User: The target is peptide deformylase from Roseobacteraceae, and the binder is an 84-residue minibinder.

Target: MAGVRSMIRTMREILTILEHPHPCLRTVCAPAKGEVNGLIRGMFDAMYRAPGRGLAAPQVGEPIRLFVMDPSWRDGLPDPRVFVNPEIVARQGHQVNEEACLSIPGTTRRLERARRVVLAYDGRNGRRQESFEGFVAAIVQHEVDHLDGVLILDHPQAA

Starting binder: NKVLTRQEEDDRFERDFKAYLREFHNSDDEGQKEVFRRFARFIKRMAGGLPIDTDFTEEEILGLNSEELSAHMGMLWVALYFAD

Computed backbone of the complex, before any changes:
């Protein structure tokens, strides 16, 4: 992403997106604890520069249960979202999408995902639940997979 | 109410951000640059001295396409909301 610059004035940490088969991508991540604001800022910077619509912490070498996403920024509607200690608590329906992964350059897979998910996560004011569907639900499932060491390569190809 | 909870402050900030997004989305290329200028000033005001880099030059703004402006809007929000 040429032209995007860092917005952080203090120490800038440019995060490297790790590529398959790096072992961090296969780690079942631990709960996120303590302050993660710096990591969150760095993860968004890496995601926008790649460019991508989602990024999980193990992809930048931090094996904790944290992911960020912005599903619509490339359509002129930035919507940065952060999910700390996320858990999919319900799945409904089916959809097939062509998915790519920032950690597996040059590869796409047609995957079956749930069409709708309910995600529990830690918000600023306590545990929250939120529903996602369609394309955004596919992003959520993709990123939660990363927290369990699961890559798109592990899924059967859909027809 | 003159004192807002954290949730009420977050809700107001998110509402204001979404208003800038609607205007951005509904603008042509030149309008998007103008919305971005106003948004950067809004973030600067909200920062209250926090070290957030909101001072884009005109040369920088004129060199950014819609997708790049969108990414910078996202990053400005992230920088403010997740400031240390």
């Amino acid at each position: 992403m040429a032209g995007v610059r860092s917005m952080i004035r203090t120490m800038r940490e440019i995060l490297t997106i790790l590529e398959h088969p790096h072992p961090c991508l296969r780690t079942v991540c631990a709960p996120a604890k303590g302050e993660v604001n710096g990591l969150i800022r760095g993860m968004f910077d890496a995601m926008y520069r790649a460019p991508g619509r989602g990024l999980a912490a193990p992809q930048v070498g931090e094996p904790i249960r944290l992911f960020v996403m912005d599903p619509s920024w490339r359509d002129g509607l930035p919507d940065p979202r952060v999910f700390v200690n996320p858990e999919i608590v319900a799945r409904q329906g089916h959809q097939v999408n062509e998915e790519a992964c920032l950690s597996i350059p040059g590869t796409t897979r047609r995957l079956e995902r749930a069409r709708r998910v309910v995600l529990a996560y830690d918000g600023r004011n306590g545990r929250r639940q939120e529903s996602f569907e369609g394309f955004v639900a596919a992003i959520v499932q993709h990123e939660v997979d990363h927290l369990d060491g699961v890559l798109i390569l592990d899924h059967p190809q859909a027809a | 109410n003159k004192v807002l909870t954290r949730q009420e402050e977050d809700d107001r900030f998110e509402r204001d951000f979404k208003a800038y997004l609607r205007e951005f989305h509904n603008s042509d290329d030149e309008g998007q640059k103008e919305v971005f200028r106003r948004f950067a000033r809004f973030i600067k005001r909200m920062a209250g001295g926090l070290p957030i880099d909101t001072d884009f030059t005109e040369e920088e703004i004129l060199g950014l396409n819609s997708e790049e402006l969108s990414a910078h809007m996202g990053m400005l929000w992230v920088a403010l909301y997740f400031a240390d």

What is the site like?

Model: The target offers a helix bearing I40, F44 and Y48, a loop from W73 to P80, and several arginines, including R5 and R124. The binder meets it mainly through helices 1 and 4. All structures and binding effects here are computed predictions, not measurements. Each variant is compared with the parent sequence, the best design so far.

User: What does F24V/F82W/D84M do?

Model: Binder F24 touches target G76, F82 on helix 4 rests against target N37, I40 and V82, and D84 pairs with target R41. The variant is predicted to bind far worse. The binder shifts, V24 has no steady partner, and M84 cannot form the salt bridge. W82 still reaches target I40 and V82, though its bulk may contribute to the shift.

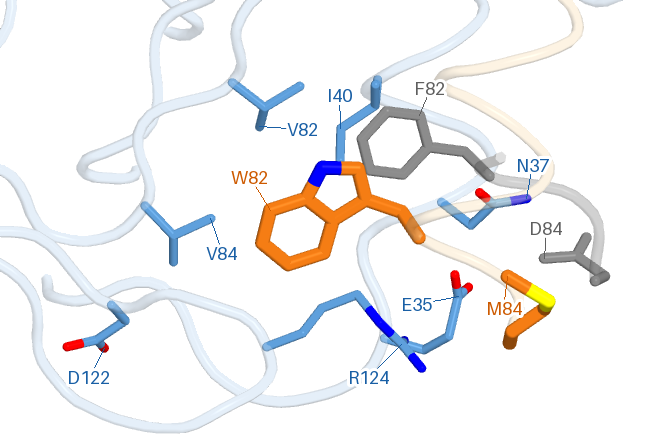
F82W and D84M near target N37, I40, V82 and R124, with old side chains gray, new ones orange and target residues blue. The close-ups each come from a single predicted structure, whose polar contacts are dashed; the text goes by what most predictions agree on, which may be fewer bonds.

User: And S66Q?

Model: Binder S66, on helix 4, has no lasting contact. The change is computed to be favorable and joins the parent sequence. Q66 touches target G76, probably because the longer side chain spans a gap that serine cannot.

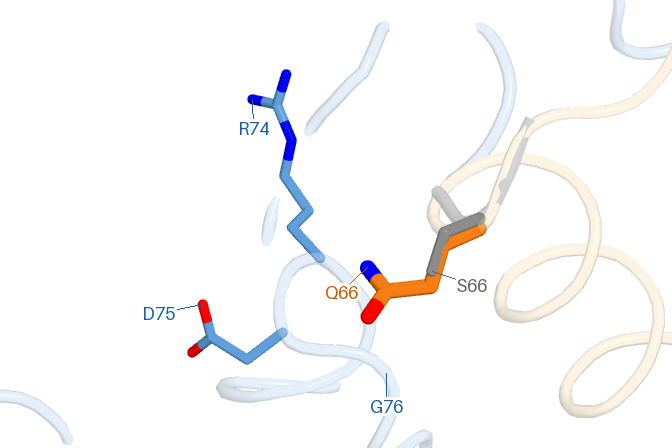
S66Q beside target R74, D75 and G76.

User: What about H25W/S70M/F82S?

Model: Binder H25 touches target L77, S70 hydrogen-bonds to the backbone of target W73, and F82 covers target I40 and V82. Predicted binding is far worse. The binder cannot be placed reliably, so contacts offer no explanation, though losing both a hydroxyl and an aromatic ring is a plausible cause.

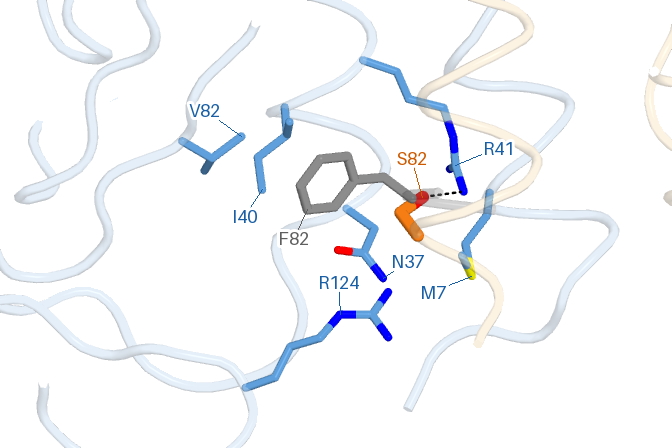
F82S with target N37, I40, R41 and V82.

User: How does F17W/M75I/F82Q fare?

Model: Binder F17 lies on target P80, F82 on I40 and V82, and M75 extends from helix 4 among target M7, I8, R41, F44, D45 and Y48. The combination is computed to be strongly unfavorable. W17 adds target P78, but I75 keeps only D45 and Y48, and Q82 loses V82. Branched isoleucine probably lacks methionine's reach, although its effect is not isolated.

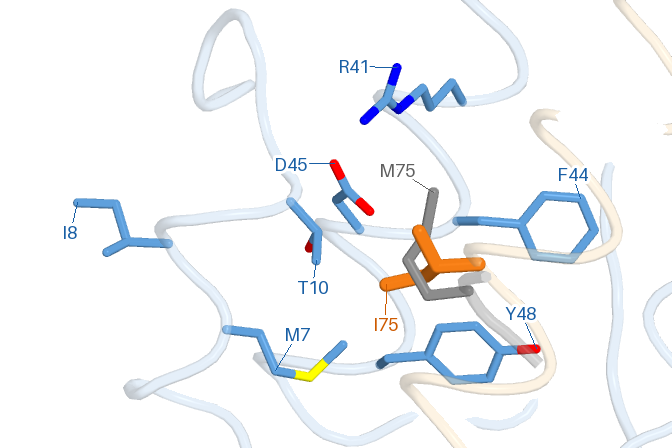
M75I among target M7, F44, D45 and Y48.

User: What happens with H25Y/Q66L/F82Y?

Model: Binder H25 and Q66 meet the target loop at L77 and G76, while F82 sits by target I40. This variant is predicted to bind much worse. The binder moves, none of the new residues finds a steady partner, and binder D53 loses its salt bridge to target R9. Which change drives the movement is unclear.

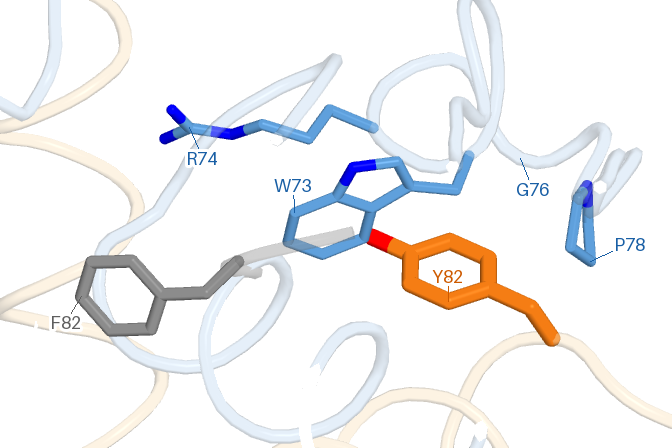
F82Y near target W73, R74, G76 and P78, with the old binder laid onto the new pose.

User: And L21M/A71L/Y81E?

Model: Binder L21 touches target P78, A71 faces target Y48 and W73, and Y81 leans on target R124. The set is computed to be unfavorable. M21 and L71 keep their partners, but E81 only grazes R124, and binder M75 loses target M7. Either loss might contribute.

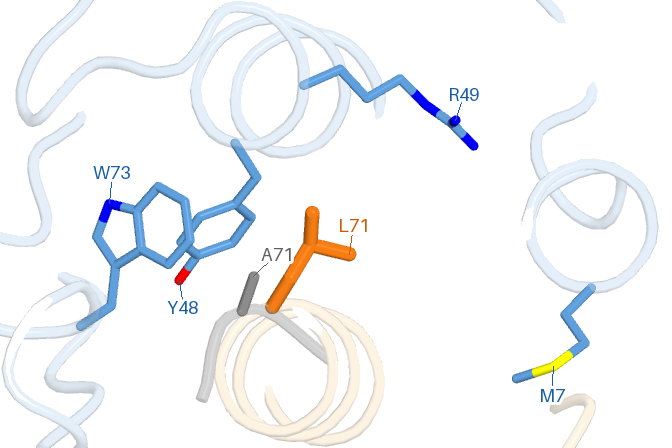
A71L beside target M7, Y48 and W73.

User: What about A71K alone?

Model: Binder A71 presents just a methyl group to target Y48 and W73. Predicted binding is about the same, so the parent sequence stays. K71 touches both rings, suggesting that there is room for lysine's flexible hydrocarbon stem but little to gain.

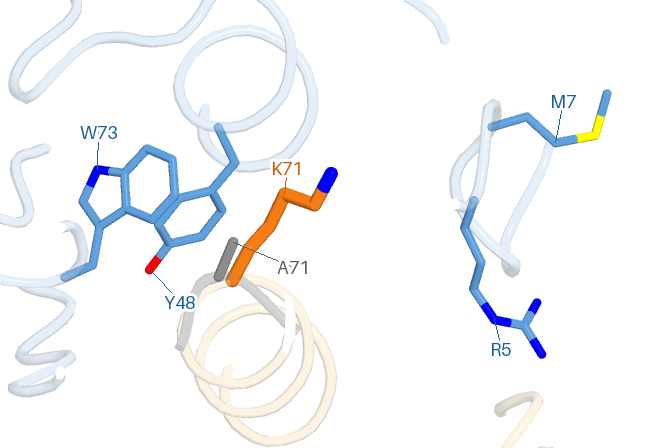
A71K against target Y48 and W73.

User: What does F56Y/E68N/V78F do?

Model: Binder F56 and E68 touch target R5 and G3, and V78 on helix 4 nestles among target R41, F44 and P80. The variant is predicted to bind far worse, and no dependable arrangement emerges. Phenylalanine may overfill the valine's space, but there are no contacts to confirm that.

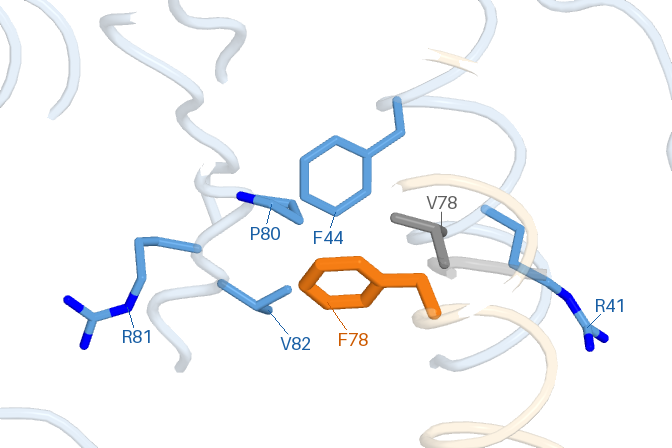
V78F among target R41, F44 and P80.

User: And S70V?

Model: Binder S70 hydrogen-bonds to the backbone of target W73. This single change is computed to be highly unfavorable. V70 touches target W73, G76 and P78, but the hydrogen bond disappears, and binder F24 and Q66 both lose G76. A small hydroxyl side chain appears to seat this loop in a way that nonpolar contact cannot replace.

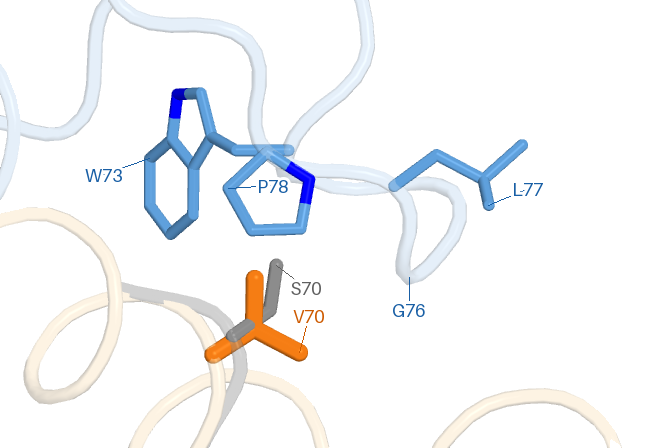
S70V beside target W73, G76 and P78.

User: How about D10F?

Model: Binder D10, on helix 1, forms a salt bridge with target R124. The change is computed to be neutral, leaving the parent sequence as it is. F10 lies against R124, and binder Y81 gains a hydrogen bond to that arginine, which together may offset the lost charge pair.

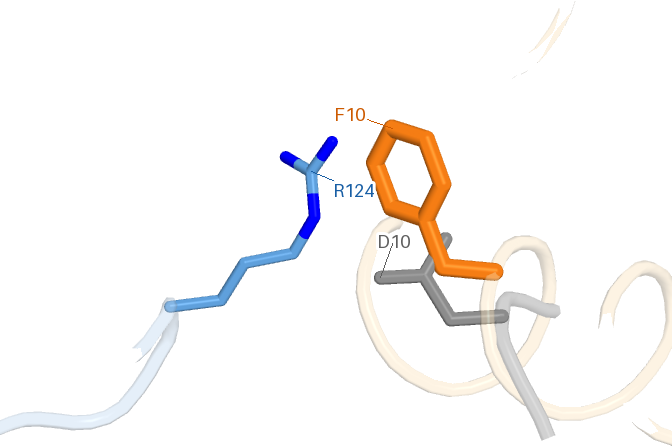
D10F next to target R124.

User: What happens with F24Y/A83G/D84I?

Model: Binder F24 touches target G76. In the tail, the A83 backbone hydrogen-bonds to target N37, and D84 pairs with target R41. The variant is predicted to bind worse. The binder repositions, with Y24 on target P78, G83 unpartnered and I84 just brushing N37. Losing the tail's polar links may matter, as may the loss of binder S70's hydrogen bond.

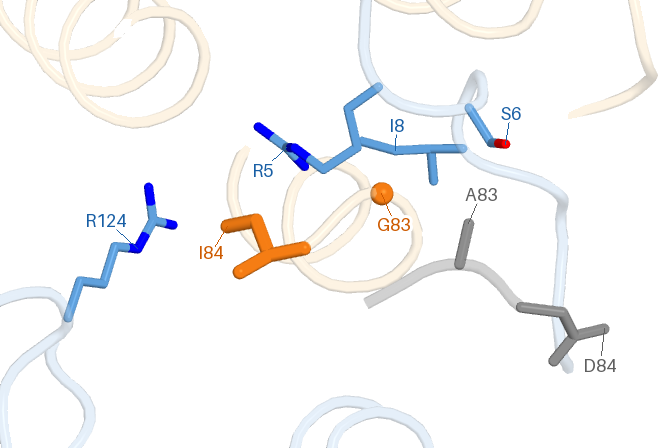
D84I and A83G with target R5, S6, I8 and R124, the old binder overlaid on the new pose.

User: And L21V?

Model: Binder L21, on helix 1, rests on target P78. This variant is predicted to bind better and becomes the parent sequence. V21 touches both target L77 and P78, and binder H25 gains a hydrogen bond to the backbone of target D75. The shorter side chain probably lets the helix settle closer to the loop.

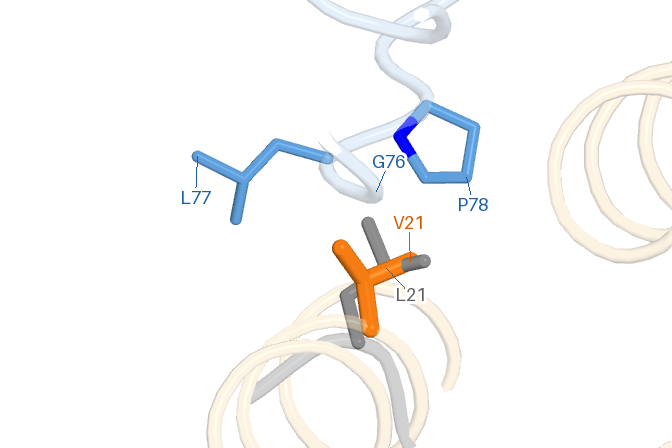
L21V beside target G76, L77 and P78.

User: What about R6T/D10F/W77Y?

Model: Binder R6 sits near the like charge of target R124, D10 pairs with that arginine, and W77 covers target P80. The combination is computed to be favorable, and all three changes are carried forward. T6 has no steady contact, F10 lies against R124 as binder Y81 leaves it, and Y77 keeps P80. Relief of charge repulsion is plausible, especially since D10F alone is neutral, but neither R6T nor W77Y is isolated.

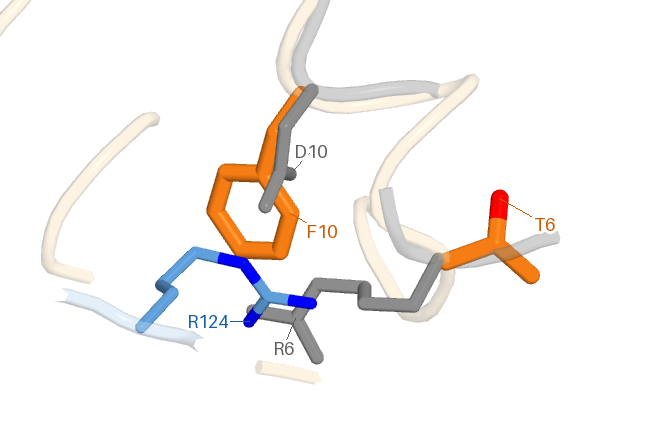
D10F and R6T around target R124.

User: How does Q7L/E67Q/A71K fare?

Model: Binder Q7 hydrogen-bonds to target R124 and N125, E67 forms a salt bridge with target R74, and A71 faces target Y48 and W73. Predicted binding is essentially unchanged, and the parent sequence stands. L7 touches the same partners, Q67 hydrogen-bonds to the R74 backbone, and K71 keeps both rings. These contacts may compensate for those lost.

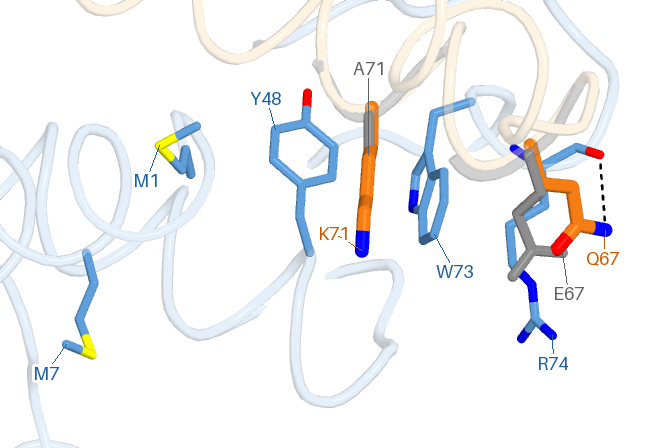
E67Q and A71K near target Y48, W73 and R74.

User: And F56Y/L64T/M73W?

Model: Binder loop residues F56 and L64 touch target R5 and G3, while M73 skims target P78. The set is computed to be very unfavorable. The binder shifts, Y56 and binder W73 make only glancing contact, T64 has no steady partner, and binder F17 and F24 leave the target loop. The original nonpolar residues may help hold the orientation.

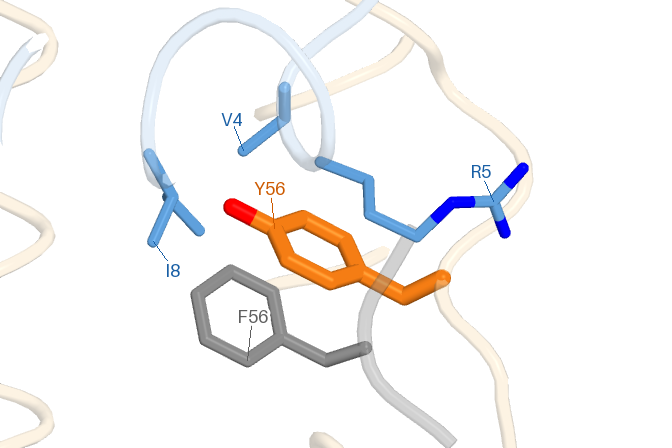
F56Y near target V4, R5 and I8.

User: What does E68Q do?

Model: Binder E68, on helix 4, scarcely reaches target A2. The variant is predicted to bind about as well and is not kept. Q68 only brushes target A2, G3 and V4, so charge probably matters little at this edge.

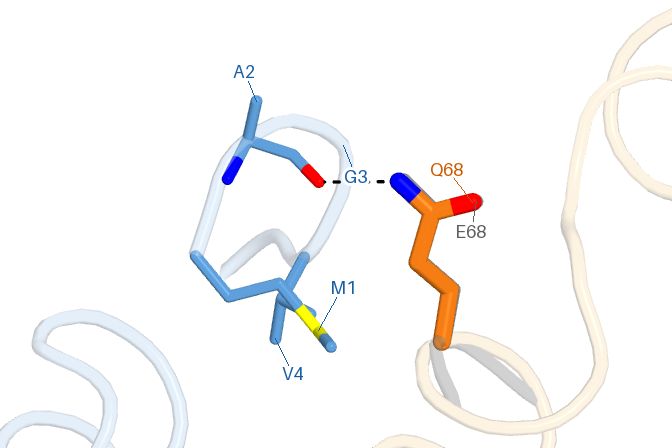
E68Q beside target A2, G3 and V4.

User: Which design comes out best?

Model: The one carrying R6T/D10F/L21V/S66Q/W77Y, which is predicted to bind far better than the start, with a confidently modelled interface.

Final binder: NKVLTTQEEFDRFERDFKAYVREFHNSDDEGQKEVFRRFARFIKRMAGGLPIDTDFTEEEILGLNQEELSAHMGMLYVALYFAD

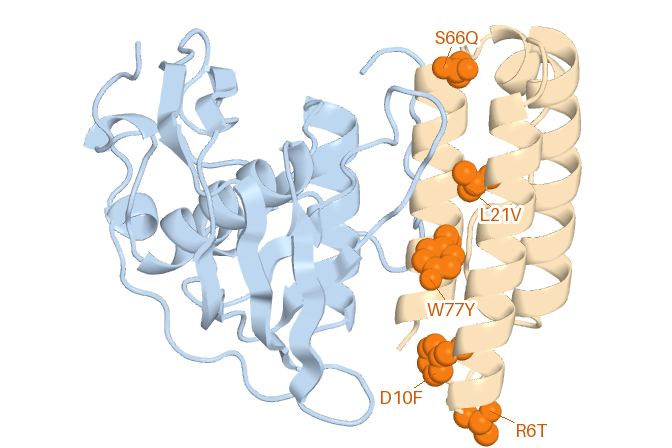
The final complex, with the target pale blue, the binder pale orange and side chains that differ from the start as orange spheres.

User: What does this target want from a binder?

Model: The predictions favor a nonpolar face on helix 4, with long, flexible M75 and compact V78 around target F44, and aromatic F82 against target I40 and V82. Every variant replacing these is predicted to bind far worse, though always alongside other changes.

The clearest evidence concerns the target loop from W73 to P80, where single changes favor hydrogen-bonding serine at binder position 70, compact valine at 21 and glutamine's reach at 66. Around the rim, acidic binder residues D53, E60 and D84 pair with target arginines, while positions 10, 68 and 71 tolerate some variation.

The predictions argue against valine at binder position 70 and, more tentatively, against bulk at 78, stripping the tail's polar links, or placing a positive charge beside target R124.